The binder covers a patch of an Entamoeba C2 domain-containing protein where strands meet loops. The strands offer small polar side chains and several positive charges, while the loops mix aromatic, aliphatic and charged residues.

The target sequence is: MVIYSVLLNIVSATDLYADITGILEAYVSFKTNRTEKQTTRQYEKSLNPFWCEEFPAVIEDGEEIIFHIKNGKSLKKSVGIASYVFSPMKIGDIRREKIPIKDVGTLTIKITCQNIEQPPYN

The starting design, a 68-residue minibinder with two helices, is: NELEEELEELEEYLRDAEEYERELERKKREFERRGDEETADDVEEVLEQVRKSKRRVRRKIEEIRRKQ

Computed backbone of the complex, before any changes:
Amino acid sequence: MVIYSVLLNIVSATDLYADITGILEAYVSFKTNRTEKQTTRQYEKSLNPFWCEEFPAVIEDGEEIIFHIKNGKSLKKSVGIASYVFSPMKIGDIRREKIPIKDVGTLTIKITCQNIEQPPYN
Amino acid sequence: NELEEELEELEEYLRDAEEYERELERKKREFERRGDEETADDVEEVLEQVRKSKRRVRRKIEEIRRKQ
């Protein structure tokens, strides 16, 4: 099984729906099979947050990555979920993706492939 | 009253959005100066949505004021 060491940049989201107060302090978390949960450090007070935060990640070929967009002001309630199925990259490739957030907007990410390897058996 | 409270919230949203817009414009210029045009384009996409949101809120404020 091929694995990819990447820099995952959580760039921005647009058109997030706010609750009845119109106040949203949005942040994003994700994990992969080989990467512990990562969470953006900035909580942006905007319906169109710009984070531009990079995370090292290790992703398996064909892995589905789930991004949780949450509101820090509302008991960390989920705002939405974005799903991305990872496809192969070459070392040095840079990929930008606009991923629909279910029913609530668009998440923009950037993936930079740094390394490719095949892990040893158990 | 509820209309007055809603108006105050929308006006606060506009003030916060204007400050955020200025911050994003500064970030965009910084990325452009560093030659990072792709990230500057990402900021511009967000700015366009902030501006659309402001216009929507302004129209809502005008609607509420006509009812008062």

All the structures and changes in binding described here come from computation, with nothing measured. In each round, a script makes several swaps in the binder, and the variant is compared with the baseline, the best design so far.

## Round 1: Four amides

What do D16N, F31Q, E38N and D42Q do together? The calculation strongly disfavors them. In the baseline, Asp16 and Asp42 form salt bridges with the target's Lys45 and Arg96, Phe31 rests on its Phe50, and Glu38 grazes its Arg96. The variant cannot be placed confidently, perhaps because it gives up charge pairing and an aromatic contact at once.

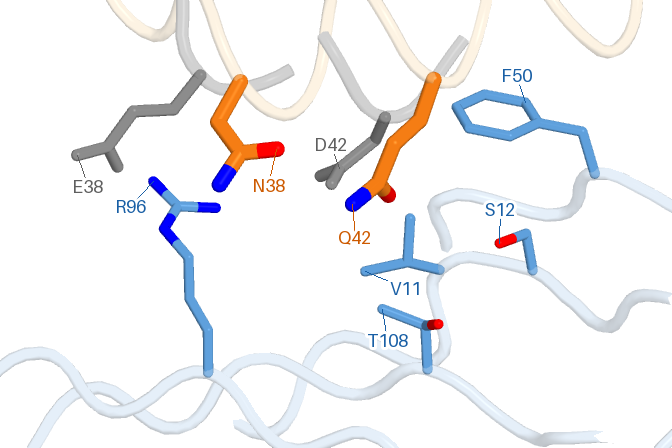
D42Q and E38N near the target's Val11, Phe50 and Arg96, with old side chains gray, new ones orange and target residues blue. These views use one predicted model apiece and draw its polar contacts as dashes; some don't hold up in repeat predictions, and the text doesn't count them.

## Round 2: Positions 20 and 50

How do Y20F and V50L fare? They are expected to reduce affinity sharply, and no reliable pose emerges. Tyr20, on the first helix, lies against the target's Ser46 and hydrogen-bonds to the backbone of its Asn48 and Phe50. Phenylalanine lacks the hydroxyl for those bonds, though leucine could also crowd the spot where Val50 meets the target's Asn48.

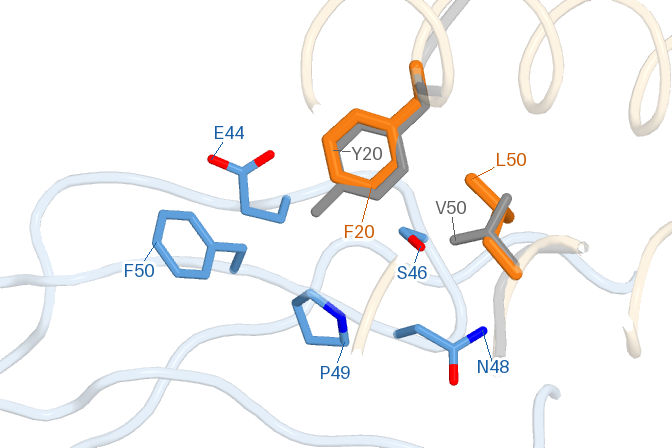
Y20F and V50L, laid onto the earlier design's pose, beside the target's Ser46, Asn48 and Phe50.

## Round 3: Positions 38 and 39

What about E38W with T39V? The modelled interface deteriorates. Trp38 lies against the target's Ile94 and Arg96, where glutamate only brushed the arginine, and Val39 stays as peripheral as threonine was. The binder's Leu10 also gains a contact with the target's Ile20, so the added packing leaves the decline unexplained.

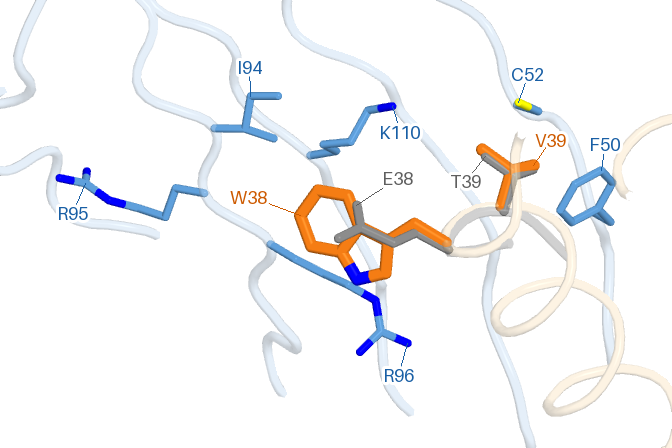
E38W and T39V near the target's Phe50, Ile94, Arg96 and Lys110.

## Round 4: Positions 20, 24 and 45

Where do Y20L, L24I and E45R lead? The variant is far inferior by the score and has no trustworthy pose. Leucine cannot make Tyr20's hydrogen bonds, and isoleucine reshapes Leu24's contact with the target's Phe50. Arginine puts a positive charge where Glu45 paired with the target's Lys98. Any of these could be costly.

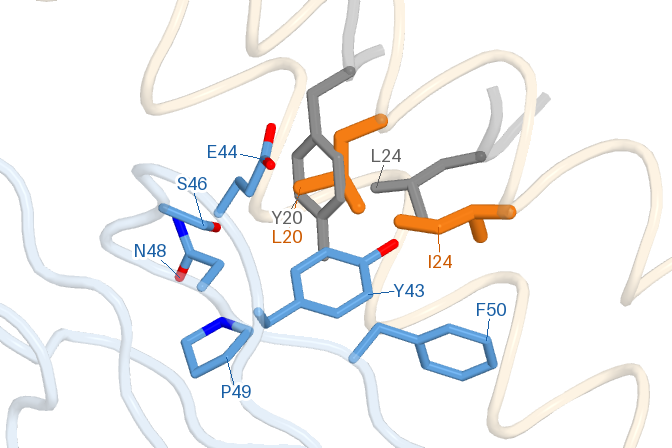
Y20L and L24I beside the target's Ser46, Asn48 and Phe50.

## Round 5: Positions 27 and 49

How does the design respond to K27L and Q49T? Predicted affinity falls. Leu27 loses the contact lysine had with the target's Phe50, while Thr49 meets the target's Thr14 and Asn48 just as glutamine did. Threonine branches close to the backbone and may fit less comfortably, but the two effects cannot be separated.

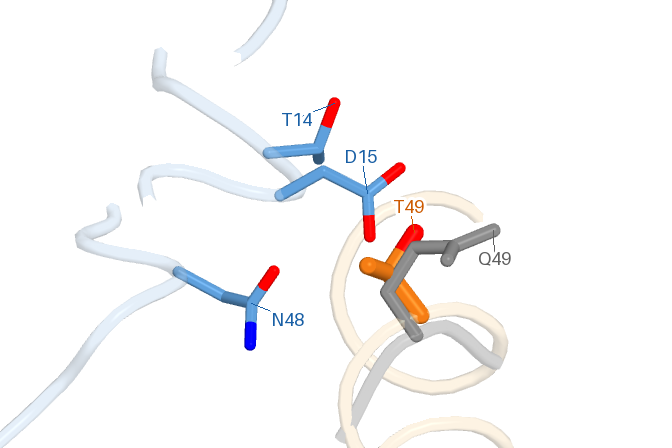
Q49T beside the target's Thr14, Asp15 and Asn48.

## Round 6: Positions 19 and 49

And E19R with Q49A? This pair is expected to enhance affinity, and it becomes the baseline. Position 19 has no lasting target contact either way. Ala49 still reaches the target's Thr14 and Asn48, suggesting that a methyl group is enough there. Elsewhere, Leu10 meets the target's Ile20 and Glu38 pairs with its Lys110, while Lys27 leaves its Phe50.

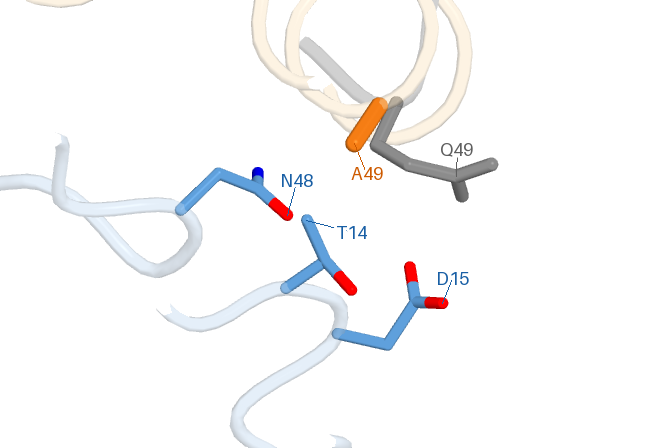
Q49A beside the target's Thr14, Asp15 and Asn48.

## Round 7: Three glutamates

What comes of E9D, E38Q and E45D? The score is essentially level, so the baseline stays. Asp9 only skims the target's Thr21, where glutamate packed. Gln38 trades the salt bridge to the target's Lys110 for a hydrogen bond to its Arg96. The shorter Asp45 keeps the target's Lys98 but loses its Arg96, so one charge partner may suffice.

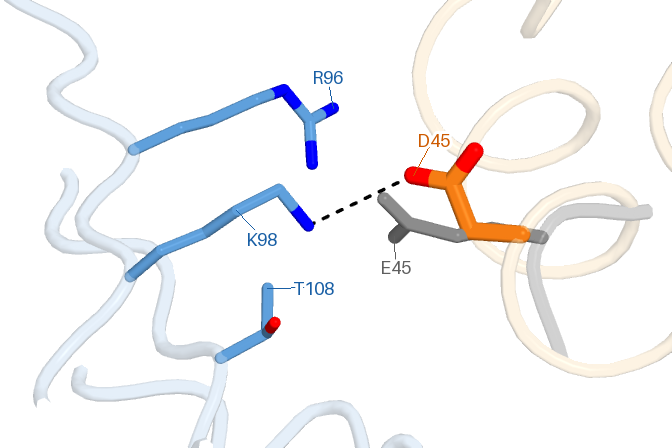
E45D near the target's Arg96, Lys98 and Thr108.

## Round 8: Three leucines and a glutamine

What happens with E9L, E45Q, V46L and R56L? The modelled interface deteriorates badly. Gln45 replaces two salt bridges with a hydrogen bond to the target's Lys98, and Glu38 loses its own salt bridge. Leu46 adds the target's Ser12 and Thr14 to valine's partners, Asn48 and Phe50, while Leu9 and Leu56 make only glancing contacts. Lost charge pairing or crowding at position 46 could be responsible.

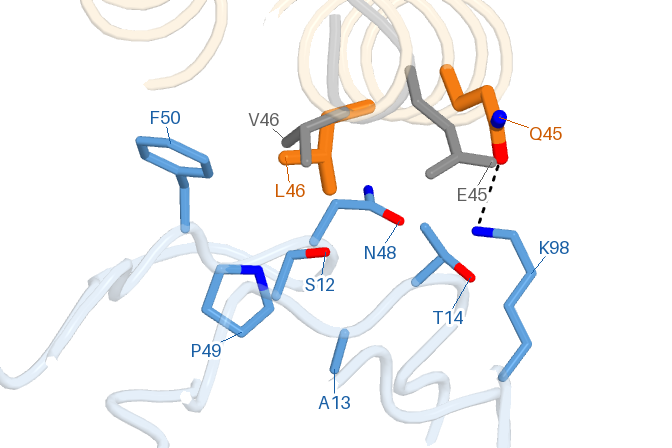
V46L and E45Q near the target's Ser12, Thr14, Asn48, Phe50 and Lys98.

## Round 9: Positions 31, 49, 53 and 56

How do F31I, A49T, S53M and R56K compare? They are heavily disfavored by the calculation. Ile31 hardly reaches the target's Phe50, which phenylalanine lay against. Met53 loses serine's faint contact with the target's Asn48, and position 56 remains unengaged. Thr49 keeps alanine's partners, though this is threonine's second appearance there in a losing variant.

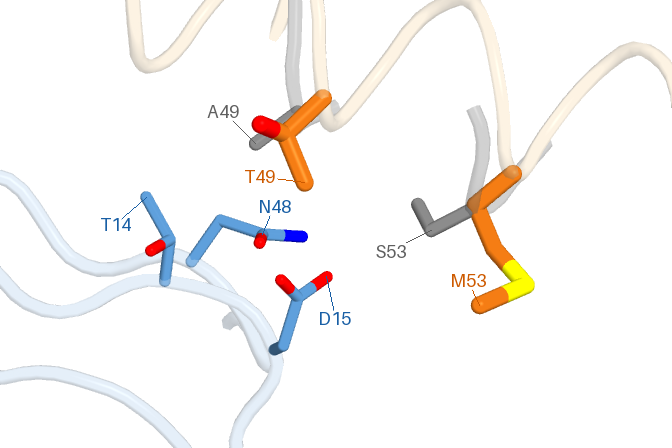
A49T and S53M near the target's Thr14, Asp15 and Asn48.

## Round 10: Positions 16, 23 and 49

What is the effect of D16I, E23D and A49I? Expected affinity drops steeply, with no dependable pose. Ile16 cannot keep aspartate's salt bridge to the target's Lys45, and Ile49 brings bulk to where alanine sat against the target's Thr14 and Asn48. Either is a likelier cause than shortening Glu23, which only brushed the target's Tyr43.

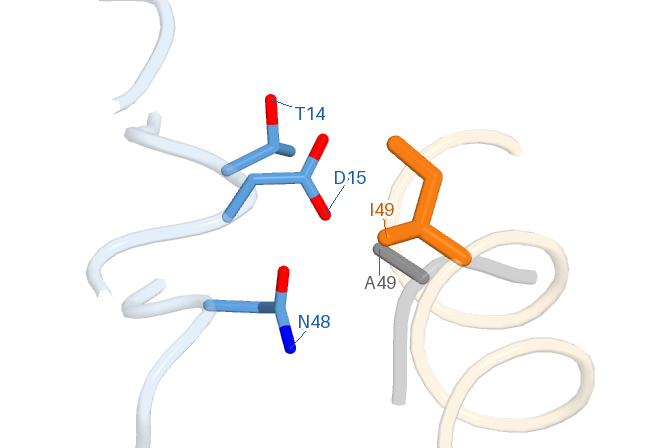
A49I beside the target's Thr14, Asp15 and Asn48.

## Round 11: Positions 27, 38 and 42

Where do K27Y, E38R and D42F leave the design? It is far inferior by the score, and its placement is uncertain. Lys27 had no stable contact, but Glu38 and Asp42 both paired with the target's Lys110, and Asp42 also with its Arg96. An arginine and a bulky ring plausibly suit this positive patch poorly.

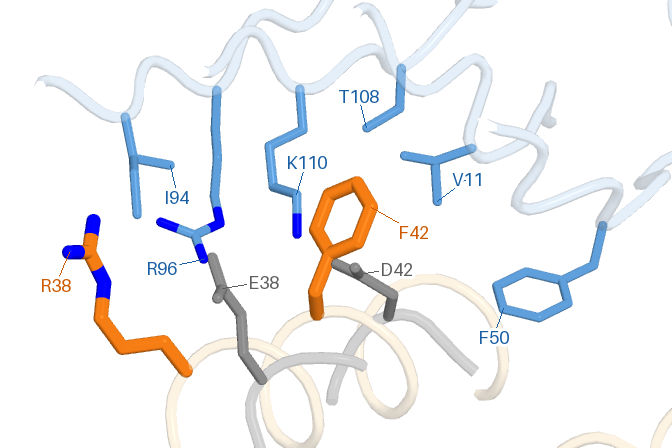
D42F and E38R near the target's Val11, Arg96 and Lys110.

## Round 12: Positions 13, 38, 42 and 43

What do Y13R, E38G, D42V and V43T bring? Predicted affinity is about the same, and the baseline stands. Position 13 moves from the target's Leu47 to its Gly22, and Thr43 keeps valine's contact with its Phe50. The salt bridges from positions 38 and 42 vanish, but Val42 fits against the target's Val11 and Thr108. The binder's Asp36 and Thr39 now engage the target's Arg96, which may compensate.

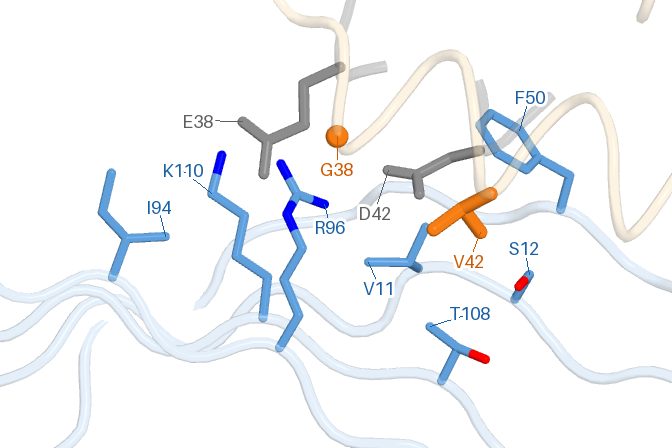
D42V and E38G near the target's Val11, Arg96, Thr108 and Lys110.

## Round 13: Positions 24, 53 and 56

What follows from L24S, S53K and R56Y? The calculation disfavors them by a wide margin and finds no convincing pose. Ser53 and Arg56 had little or no contact to lose, whereas Leu24 lay on the target's Phe50. A small polar serine would cover that ring poorly, although the other new side chains might also interfere.

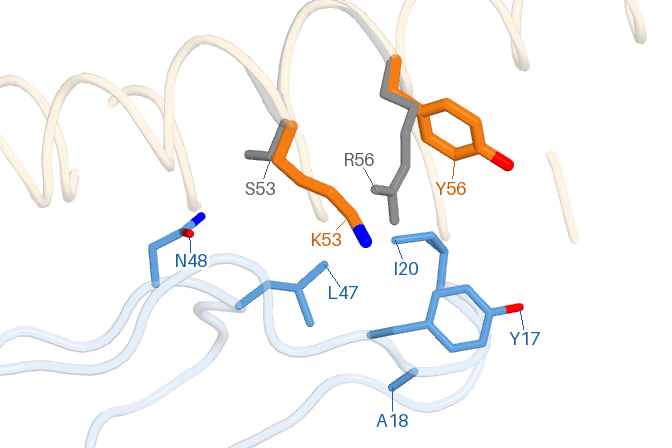
S53K and R56Y, laid onto the earlier design's pose, near the target's Tyr17, Leu47 and Asn48.

## Round 14: Positions 9, 24, 38 and 45

How about E9I, L24V, E38A and E45K? A large loss of affinity is predicted, and the pose is unresolved. The swaps alter Glu9's contact with the target's Thr21, shorten the side chain facing its Phe50 and remove the acid paired with its Lys110. Lys45 on the binder would also face the target's Arg96 and Lys98, probably turning attraction into repulsion.

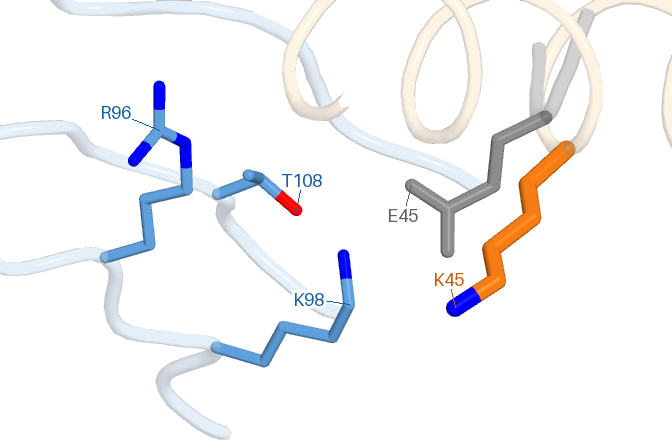
E45K near the target's Arg96, Lys98 and Thr108.

## Round 15: Positions 56 and 68

Do R56L and Q68M matter? The modelled interface is effectively unchanged in quality, and neither swap is kept. Position 56, on the second helix, and position 68, at the chain's end, have no persistent target contact before or after. Leu10 slips off the target's Ile20 at no evident cost.

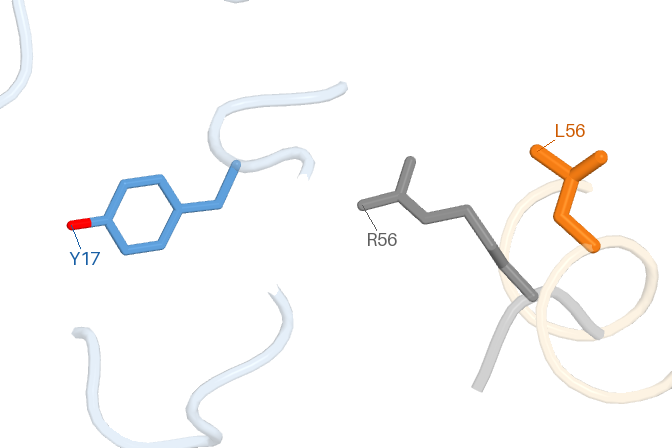
R56L near the target's Tyr17.

## Round 16: Positions 23, 50 and 56

What do E23R, V50T and R56L yield? The modelled interface improves, and all three enter the baseline. Arg23 forms a salt bridge with the target's Glu44, where glutamate offered a like charge. Thr50 eases away from the target's Asn48, Leu56 settles on its Tyr17, and Ser53 hydrogen-bonds to both. The new charge pair is an appealing explanation, since R56L did little in round 15, but it is not isolated.

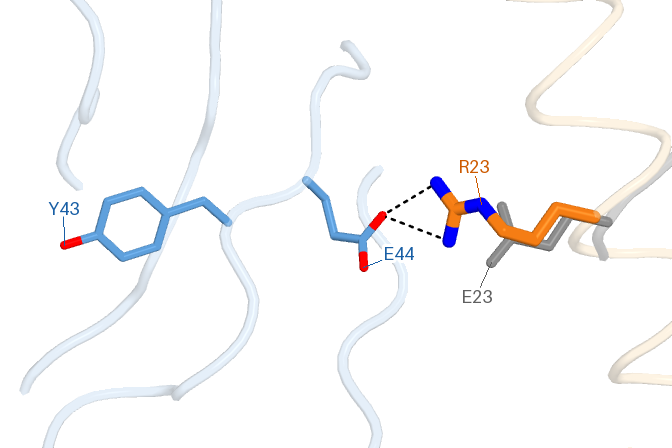
E23R beside the target's Tyr43 and Glu44.

## Round 17: Positions 13, 20, 25 and 53

How do Y13A, Y20H, E25L and S53L perform? They are favored by the calculation and carried forward together. His20 packs against and hydrogen-bonds to the target's Tyr43 and Ser46, replacing tyrosine's backbone bonds. Ala13 gives up the target's Leu47, while Leu53 trades serine's hydrogen bonds for packing on that leucine and the target's Tyr17. Position 25 stays out of contact. A polar ring and a new hydrophobic contact may share the credit.

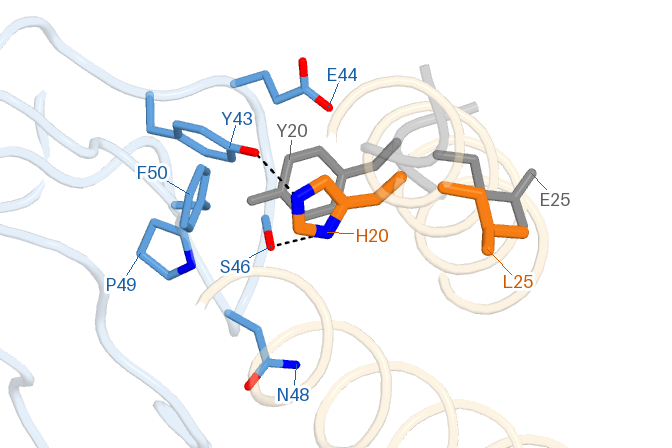
Y20H and E25L, with the target's Tyr43, Ser46, Asn48 and Phe50.

## Round 18: Positions 13 and 23

What changes with A13G and R23E? They are expected to reduce affinity. Glu23 loses arginine's packing and salt bridge with the target's Glu44, supporting the earlier reading of that pair. Gly13 gives up only a faint touch on the target's Ile20, but glycine can also loosen a helix.

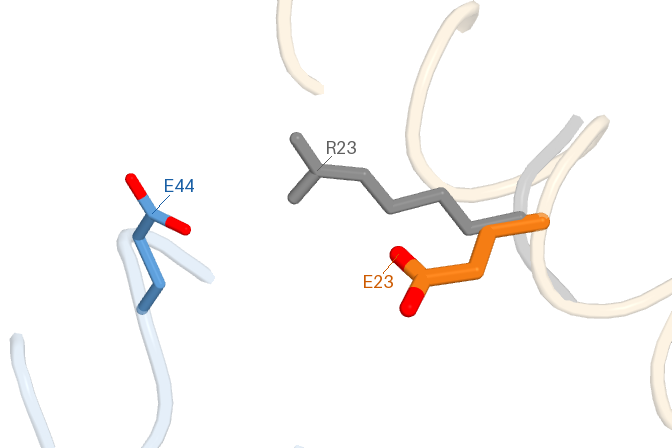
R23E beside the target's Glu44.

## Round 19: Positions 20, 38, 45 and 56

What is the result of H20S, E38F, E45F and L56D? The variant is inferior by the score. Ser20 only skims the target's Lys45 and Ser46, losing histidine's hydrogen bonds. Phe38 lies on the target's Arg96, and Phe45 on its Thr14 and Lys98, but Glu45's salt bridges are gone. Position 56 stays marginal. The new packing apparently cannot repay the lost polar contacts.

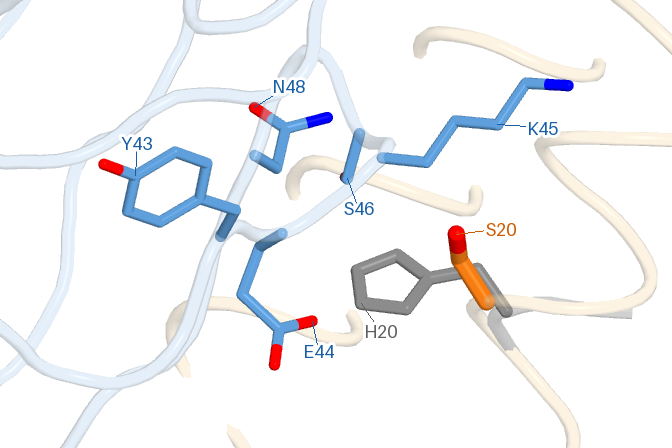
H20S near the target's Tyr43, Lys45 and Ser46.

## What this target wants

The best design comes from round 17. It is far superior to the start by the score, and its interface is confidently predicted. It carries Y13A, E19R, Y20H, E23R, E25L, Q49A, V50T, S53L and R56L.

Its sequence is: NELEEELEELEEALRDAERHERRLLRKKREFERRGDEETADDVEEVLEATRKLKRLVRRKIEEIRRKQ

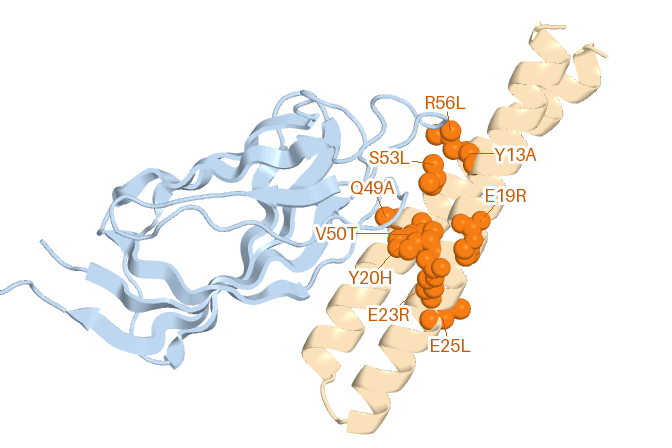
The whole final complex, with the target pale blue, the binder pale orange and side chains that differ from the start as orange spheres.

Because the swaps always come in groups, the preferences at single positions are inferences. On the first helix, the predictions favor an acid at 16 for the target's Lys45, an arginine at 23 for its Glu44, and a ring that can hydrogen-bond at 20, near its Tyr43 and Ser46. The binder's Leu24, Lys27 and Val43 cover the target's Phe50, and every variant that replaces Leu24 fares much worse.

On the second helix, they favor an acid at 45 facing the target's Arg96 and Lys98. Asp42 pairs with the target's Arg96 and Lys110, though valine is tolerated when neighbors engage the arginine. Small side chains, Val46 and Ala49, suit the surface around the target's Asn48, while Leu53 covers its Tyr17 and Leu47, and Lys52 pairs with its Asp15.

The calculations argue against positive charge at 45, branched side chains at 49, purely nonpolar ones at 20, and trading acids for large aromatics beside the target's positive patch.